# Antibody contacts on the strands and loops of a bacterial JAB domain

The surface covered by this antibody Fv lay on a bacterial JAB domain-containing protein and had two neighbouring parts. One was a stretch of β-strands presenting aromatic rings among acidic and polar side chains. The other was a group of loops and an adjoining helix, bearing prolines, arginines, a tyrosine and a leucine.

Target sequence: MVRLPRALAGEVIAHAREAAPLEACGVVGLREGRVERLARARNYSQTPQVHFTFTNPAPGARLGADDGYKLIMDYDRDGLDLGVYHSHPASPAYPSPTDRREMSQTWPDILQLVVSLRLGPDQPELFAYRIDSQGGVTQDELRIED

Starting Fv: VH: QVQLQESGPGLVKPSETLSLTCTVSGFISSQEYSHWVRQAPGKGLEWLGVITPSGAIRYNTPFTSRLTISVDTSKNQFSLKLSSVTAADTAVYYCARTGPVGENHWGQGTLVTVSS VL: EIVLTQSPDFQSVTPKEKVTITCRASQSIEDFLHWYQQKPDQSPKLLIKHASILVSGIPSRFSGSGSGTDFTLTINSLEAEDAATYYCQQILAYPYTFGQGTKLEIK

Modelled complex:
Amino acid sequence: MVRLPRALAGEVIAHAREAAPLEACGVVGLREGRVERLARARNYSQTPQVHFTFTNPAPGARLGADDGYKLIMDYDRDGLDLGVYHSHPASPAYPSPTDRREMSQTWPDILQLVVSLRLGPDQPELFAYRIDSQGGVTQDELRIED
Amino acid sequence: QVQLQESGPGLVKPSETLSLTCTVSGFISSQEYSHWVRQAPGKGLEWLGVITPSGAIRYNTPFTSRLTISVDTSKNQFSLKLSSVTAADTAVYYCARTGPVGENHWGQGTLVTVSS
Amino acid sequence: EIVLTQSPDFQSVTPKEKVTITCRASQSIEDFLHWYQQKPDQSPKLLIKHASILVSGIPSRFSGSGSGTDFTLTINSLEAEDAATYYCQQILAYPYTFGQGTKLEIK
């Protein structure tokens, strides 16, 4: 079970709305199954309408404050369990084949929050998943807390 | 284990309203979708509509003027009303619940015959 | 609306043979496709979710493949109990749609 404060769920949804029709993404930090913090990350994808990546394509690029790998390192240093989030502007709230392939190779078994705006910006769908090293998807129960 | 059971009249007169209820028992997740699907005798499956976990409702295009889907969460029930029925609405009606990772439970189906 | 076209409509098959059923979508649906089995007088039963993931409790002789527009359900070493009608369903976009069905019979 993943516990997500309502204010932080609101921030994920707001990022998804602002980024549409592009995919939003970010880094999530948890402690004992509760999301403690999260931050928007830059989507470096060359096809951001249907894909996200934290991988900066520029060799030797200086990492900005919104660099997803930097955020991951910072959250790990602070003792937080790692998660990521991303948005689907028009498809279901479920990891795509590309999401599953990339996450299974890079960050297996971490929290994956997926928000979909396929029903319109006023009816977001938000679900939590884990993706194992073989690309298998398991749903975590998500509890929004006040 | 989740169980779904359709209930309602098996015979409906033309021009009247077909009304069905699906009762859900067992473990019930708030993160599931509730669907109605029908199948005319000897024909394929036809999706009618859905209630999403957030309460949004979507109908298949031909049914938008005649179909109402609703939920009563206190009774763990969701319902279908189809107005102005004709013989073309004779079918087995199924309710189903689905989850994003493939939870997929169907009722046994109930035949509704539209005949004078 | 996304149209799903199955092939063949009907197939008579000898036990222990390999059976292949195809489903083609009118536009890309990524892997948002399910396969169902329906025996006479029964409700549909989910076999394969998201194009290729075998549902728990379904025999391993069933498998699914494909993405985008072209999808395949395969039954390795058909058994008599596999005589049924098979449907694909897309779950990318409302309205959800089913293929017209493929009926398998045992010779």

All structures and binding outcomes here were predicted, and none was measured. Residues are numbered sequentially along each chain, without an antibody numbering scheme. Binder residues are marked VH or VL, and unmarked ones belong to the target.

At the start, VH lay mainly across the target's strand residues Glu125, Phe127, Tyr129 and Gln139, while VL covered the region from Ser91 to Arg100. Both chains reached the loop carrying Arg118 and Leu119. Each mutant was made from, and compared with, the best design so far, called the reference.

## The VH loops over Glu125 and Phe127

VH Y33H/VL F32G was predicted to be severely damaging. VH Tyr33 had hydrogen-bonded to target Glu125 and rested against Phe127, while VL Phe32 had covered target Pro92 and Tyr94. The mutant could not be placed confidently on the target. Histidine has a shorter reach than tyrosine and glycine has no side chain, so either swap could have removed important packing.

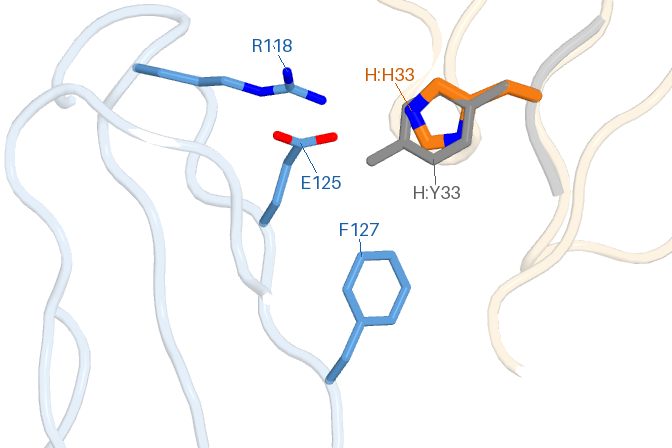
VH Y33H overlaid on the reference pose near Arg118, Glu125 and Phe127, with the old side chain gray, the new one orange and target residues blue. The close-ups each come from a single predicted structure, whose polar contacts are dashed; the text counts only contacts that most of the models share.

Heavy damage was also predicted for VH Y33M/VH R58W/VL E30Y. In the reference, VH Arg58 had lain against Leu119 and hydrogen-bonded to its backbone, whereas VL Glu30 only grazed Ser96 and Pro97. No reliable complex emerged. Methionine cannot reproduce the tyrosine's bond to Glu125, but the two new aromatic side chains may have contributed as well.

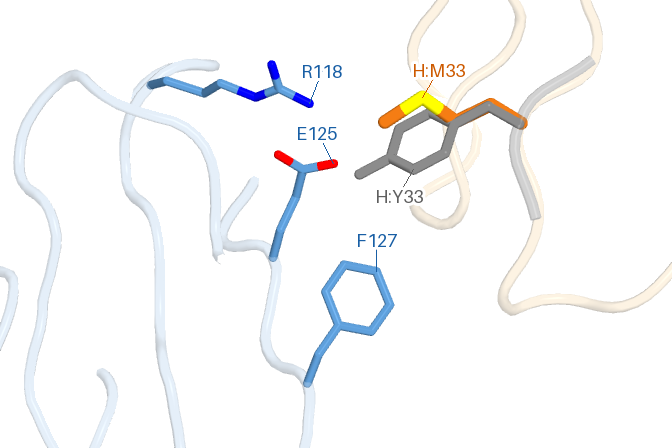
VH Y33M overlaid on the reference pose, with target Arg118, Glu125 and Phe127.

VH R58Y/P100V was predicted to be strongly damaging. It replaced both the arginine that bonded to Leu119 and the CDR-H3 proline that sat against Phe127, Tyr129 and Gln139, and the binding mode became uncertain. Valine keeps a nonpolar surface but releases proline's constraint on the backbone. Its effect could not be separated from that of the tyrosine.

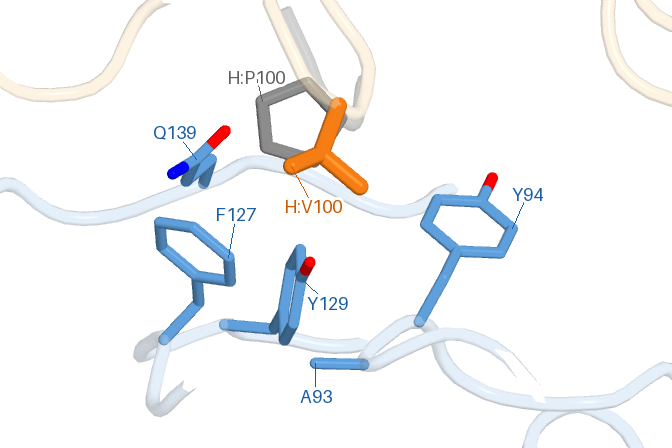
VH P100V among target Tyr94, Phe127, Tyr129 and Gln139.

For VH Q31M/P53N, the prediction was again very damaging. VH Gln31 had leaned on Phe127, and VH Pro53 had lightly brushed that ring and Glu125. With no dependable pose for the mutant, the cause stayed open: the loss of a polar amide in CDR-H1 and a loosened CDR-H2 turn were both plausible.

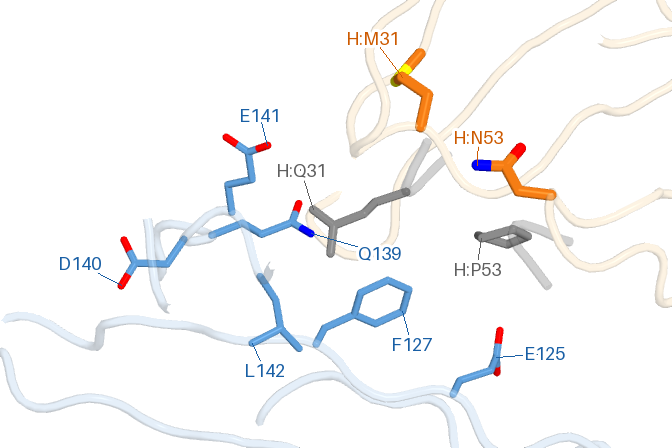
VH Q31M/P53N overlaid on the reference pose beside target Glu125, Phe127 and Gln139 through Leu142.

## The patch around target Pro92 and Tyr94

The single swap VL F32Y was predicted to be highly damaging. VL Phe32 had packed against target Pro92 and Tyr94, and adding just a hydroxyl left the Fv without a convincing placement. This suggested that the ring's tip had little room, or no suitable partner for a polar group.

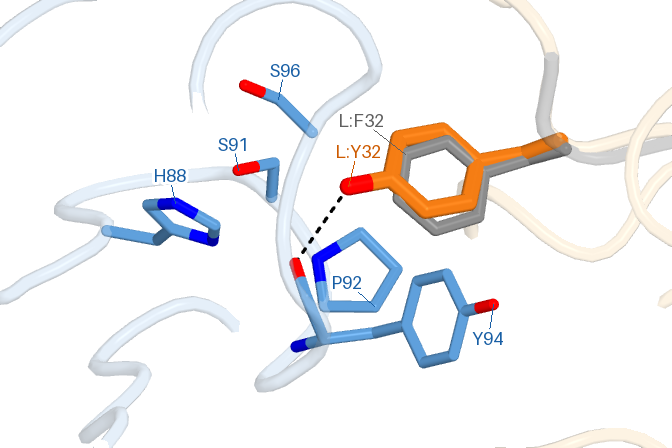
VL F32Y with target His88, Ser91, Pro92, Tyr94 and Ser96.

VL H50P was predicted to be damaging, though less so than the preceding mutants. VL His50, in CDR-L2, had contacted target Tyr94, and the proline version gave no trustworthy pose. Proline lacks the flat imidazole face and restricts the backbone, so it may have cost both packing and loop shape.

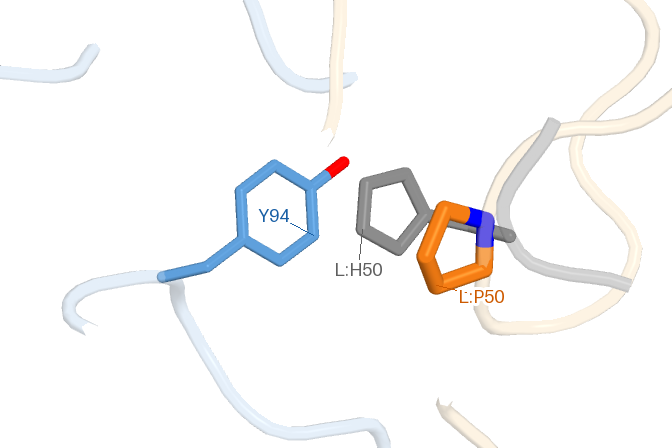
VL H50P beside target Tyr94.

The pair VL D31G/I91W came out as severely damaging in the prediction. VL Asp31 had touched Pro97 and formed a salt bridge with target Arg100, while VL Ile91 made only glancing contact with Pro92 and Arg118. The mutant's position was unresolved. Glycine removed the charge and added flexibility, and tryptophan may have crowded the interface, but neither swap was tested alone.

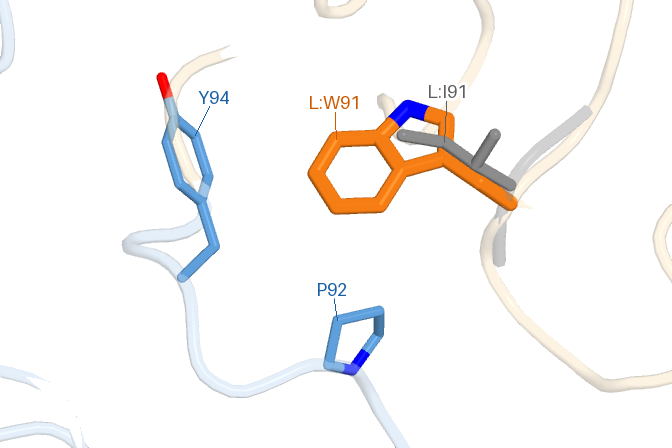
VL I91W next to target Pro92 and Tyr94.

VH S34P/V101P was likewise predicted to be very damaging. VH Val101 had spanned target Tyr94, Tyr129 and Gln139, linking the loop patch to the strands, whereas VH Ser34 had no consistent target contact. No credible pose remained. Either proline could have distorted the backbone, one within CDR-H3 and the other directly beside VH Tyr33.

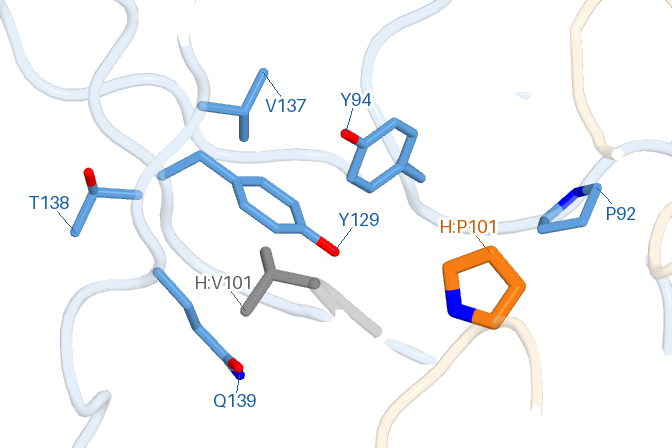
VH V101P overlaid on the reference pose near target Tyr94, Tyr129, Val137 and Gln139.

## The Arg118 loop and the adjoining strands

VH T98M/VL L92H was predicted to be advantageous and became the reference. VL Leu92 had contacted only Ser91, but the histidine reached Pro92 too and made a backbone hydrogen bond to Arg118. Elsewhere, the backbone of VL Ile91 gained a bond to Arg118, and VH Gln31 gained one to the backbone of Leu142.

Neither residue at VH position 98 touched the target consistently. The new contacts pointed to a better-seated CDR-L3, although an indirect contribution from the methionine could not be excluded.

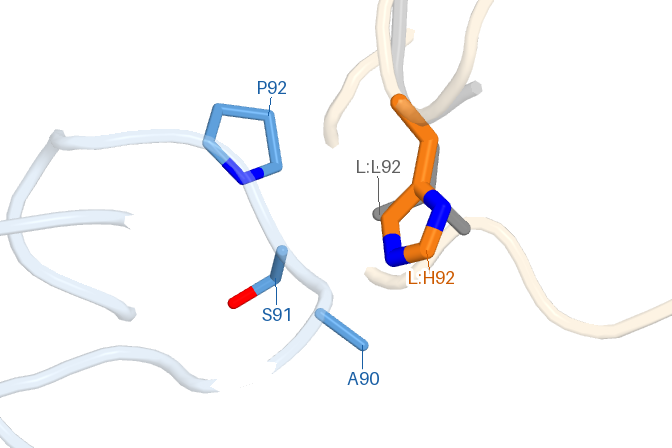
VL L92H beside target Ala90, Ser91 and Pro92.

On this new reference, VH Y33R was predicted to be strongly damaging. The arginine formed a salt bridge with Glu125 but lost the tyrosine's packing against Glu125 and Phe127. Also lost were the contact of VH Pro53 with Phe127 and the hydrogen bonds from VH Gln31 to Leu142 and from VH Arg58 to Gln123. Pairing the charge apparently could not make up for a ring that helped seat the surrounding loops.

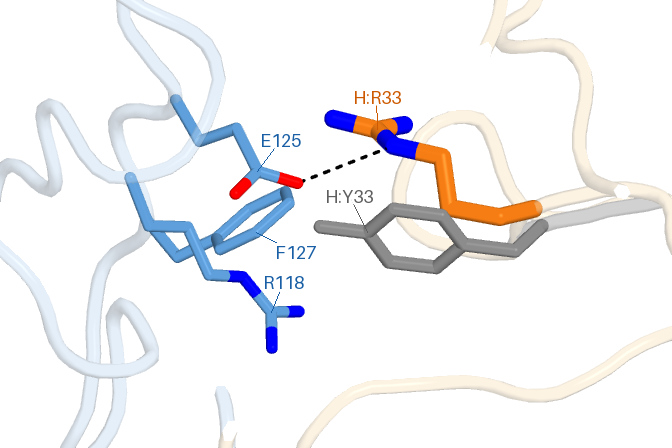
VH Y33R with target Arg118, Glu125 and Phe127.

Severe damage was predicted for VH Y33L/P100V. Both original residues had rested on Phe127, and the tyrosine had also supplied the bond to Glu125. The aliphatic replacements yielded no well-defined complex. Nonpolar character alone seemed insufficient for this face, though the blame could not be divided between the swaps.

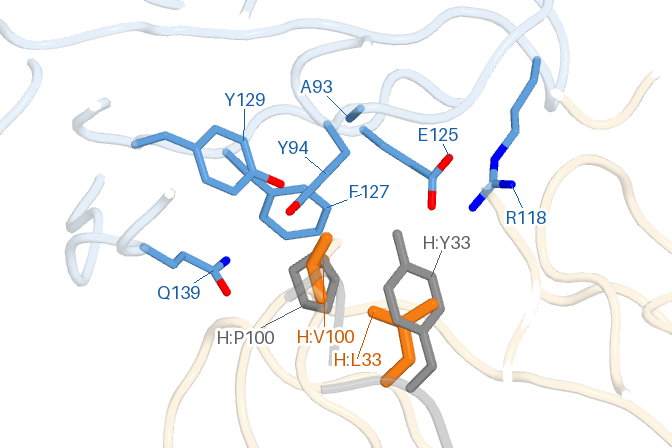
VH Y33L/P100V with target Tyr94, Arg118, Glu125, Phe127, Tyr129 and Gln139.

VH P100N, made alone, was predicted to be advantageous and was carried forward. Where proline had touched Phe127, Tyr129 and Gln139, asparagine concentrated on Tyr129, both packing against it and hydrogen-bonding to it. The neighbouring VH Val101 also gained contact with Val137. A small amide suits a tyrosine's hydroxyl, and the freer backbone may have helped the valine settle onto the strands.

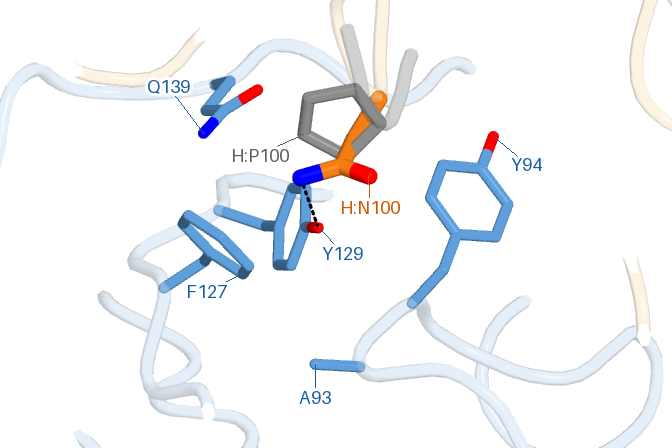
VH P100N among target Tyr94, Phe127, Tyr129 and Gln139.

VL I91P was predicted to be tolerated, with essentially no change, and was not retained. In this reference the isoleucine only skimmed Pro92 and Arg118, while the proline made a backbone hydrogen bond to Arg118. Proline keeps its carbonyl oxygen, which may explain why it could serve at a position that engaged the target mainly through the backbone.

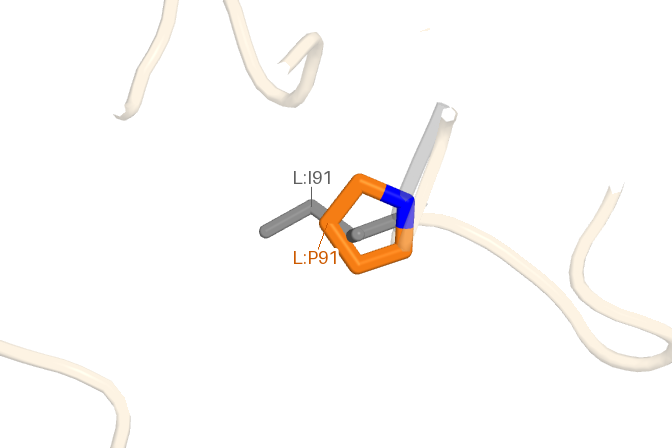
VL I91P, with no target residue close enough to be drawn.

## CDR-H3 and the VL loops around target Tyr94

The triple mutant VH Q31K/VH V101F/VL H92I was predicted to be highly damaging. By now VH Gln31 lay against Phe127 and Glu141 and bonded to the backbones of Asp140 and Leu142. VH Val101 nestled among target Tyr94, Tyr129, Val137 and Gln139, and VL His92 touched Pro92. The mutant had no reliable placement. Phenylalanine may have overfilled the valine's site, but the other swaps also replaced contacting residues.

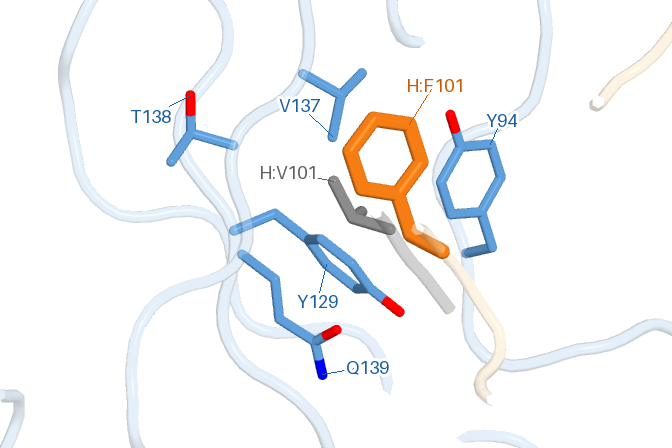
VH V101F among target Tyr94, Tyr129, Val137, Thr138 and Gln139.

Prediction also marked VH V101W/VL F32I as very damaging. Both original side chains had contacted target Tyr94, and no clear binding mode survived their replacement. Tryptophan might have been too large for the space that valine filled, while isoleucine could not offer a flat ring to target Pro92 and Tyr94.

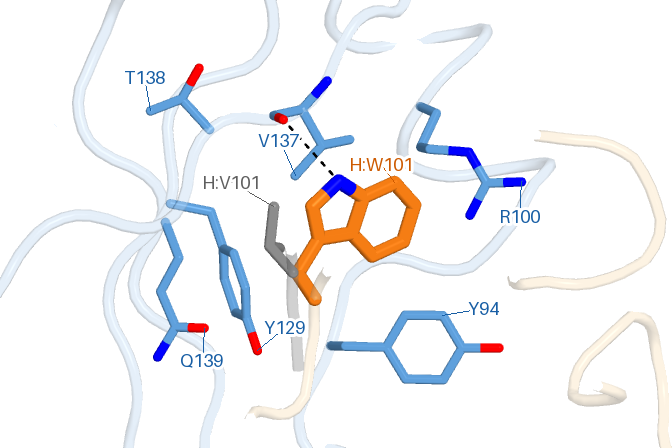
VH V101W with target Tyr94, Arg100, Tyr129, Val137 and Gln139.

VH R58I/VL D31I/VL Y96E was predicted to be advantageous, and all three swaps entered the reference. VL Ile31 gave up the aspartate's salt bridge with target Arg100, kept the contact with Pro97 and added one with target Tyr94. Next door, VL Glu30 gained a hydrogen bond to Ser91.

VH Ile58 and VL Glu96 had no persistent target contacts, so the arginine's bonds to Leu119 and Gln123 and the tyrosine's bond to Arg118 disappeared. Better nonpolar packing by CDR-L1 may have outweighed those losses, but the contacts did not fully explain the gain, and no swap was isolated.

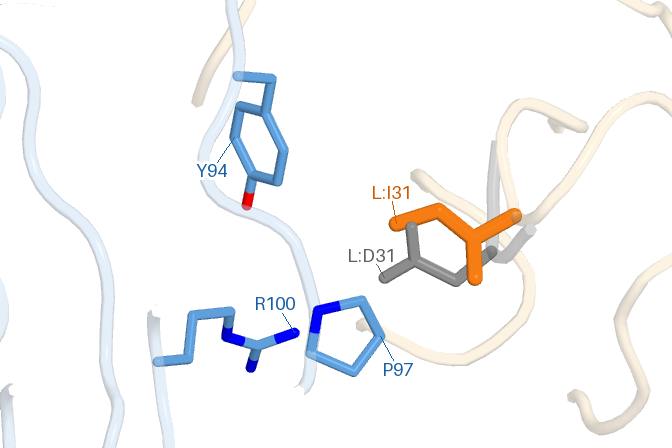
VL D31I beside target Tyr94, Pro97 and Arg100.

VL H92K was predicted to be tolerated but neutral, so the reference kept its histidine. Both residues made a backbone hydrogen bond to Arg118, and lysine also lay against Pro92, as its long aliphatic stem allows. Hydrogen bonds appeared from VH Gln31 to Glu141 and from VH Tyr33 to Arg118, yet these extra contacts brought no clear predicted benefit.

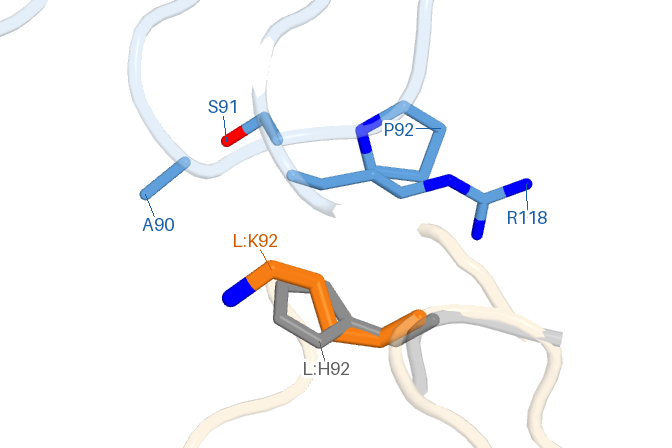
VL H92K with target Ala90, Ser91, Pro92 and Arg118.

## The interface as a whole

The best design carried VH R58I/T98M/P100N and VL D31I/L92H/Y96E. It was predicted to be far better than the starting Fv, and its interface was modelled with confidence.

Final Fv: VH: QVQLQESGPGLVKPSETLSLTCTVSGFISSQEYSHWVRQAPGKGLEWLGVITPSGAIIYNTPFTSRLTISVDTSKNQFSLKLSSVTAADTAVYYCARMGNVGENHWGQGTLVTVSS VL: EIVLTQSPDFQSVTPKEKVTITCRASQSIEIFLHWYQQKPDQSPKLLIKHASILVSGIPSRFSGSGSGTDFTLTINSLEAEDAATYYCQQIHAYPETFGQGTKLEIK

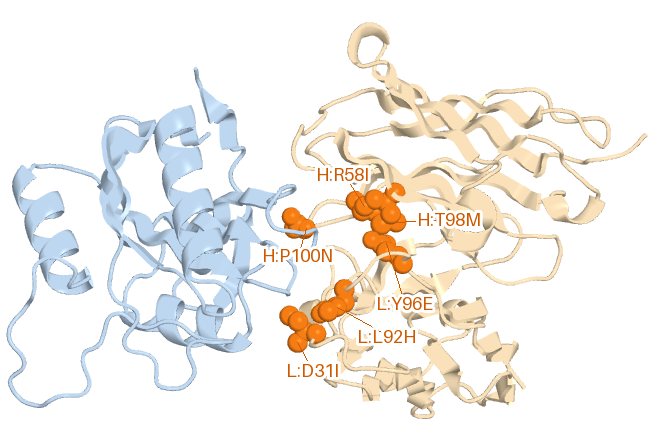
The final complex, with the target pale blue, the binder pale orange and side chains that differ from the start shown as orange spheres.

On the strands, the predictions favored tyrosine at VH 33, with a ring for Phe127 and a hydroxyl for Glu125. VH Gln31 and VH Pro53 added packing on Phe127, while VH Ser29 and VH Ser30 hydrogen-bonded to Glu141. In CDR-H3, they favored a small amide at VH 100 to bond with Tyr129, followed by a compact valine at VH 101 against Tyr129 and Val137 through Gln139.

Around target Pro92, Tyr94 and Pro97, the preferred arrangement was phenylalanine at VL 32, histidine at VL 50 and, less certainly, a nonpolar side chain at VL 31, with VL Glu30 bonding to Ser91. Target Arg118 was held by VL Tyr94 and the backbones of VL 91 and VL 92, which accepted proline and lysine respectively. The salt bridge to target Arg100 and the original contacts of VH 58 and VL 96 were dispensable, at least when exchanged together.

The clearest swaps to avoid, each predicted to be damaging alone, were arginine at VH 33, tyrosine at VL 32 and proline at VL 50. Evidence from combined swaps also weighed against other replacements of VH Tyr33 or VL Phe32, valine at VH 100, large rings or proline at VH 101, and tryptophan at VL 91.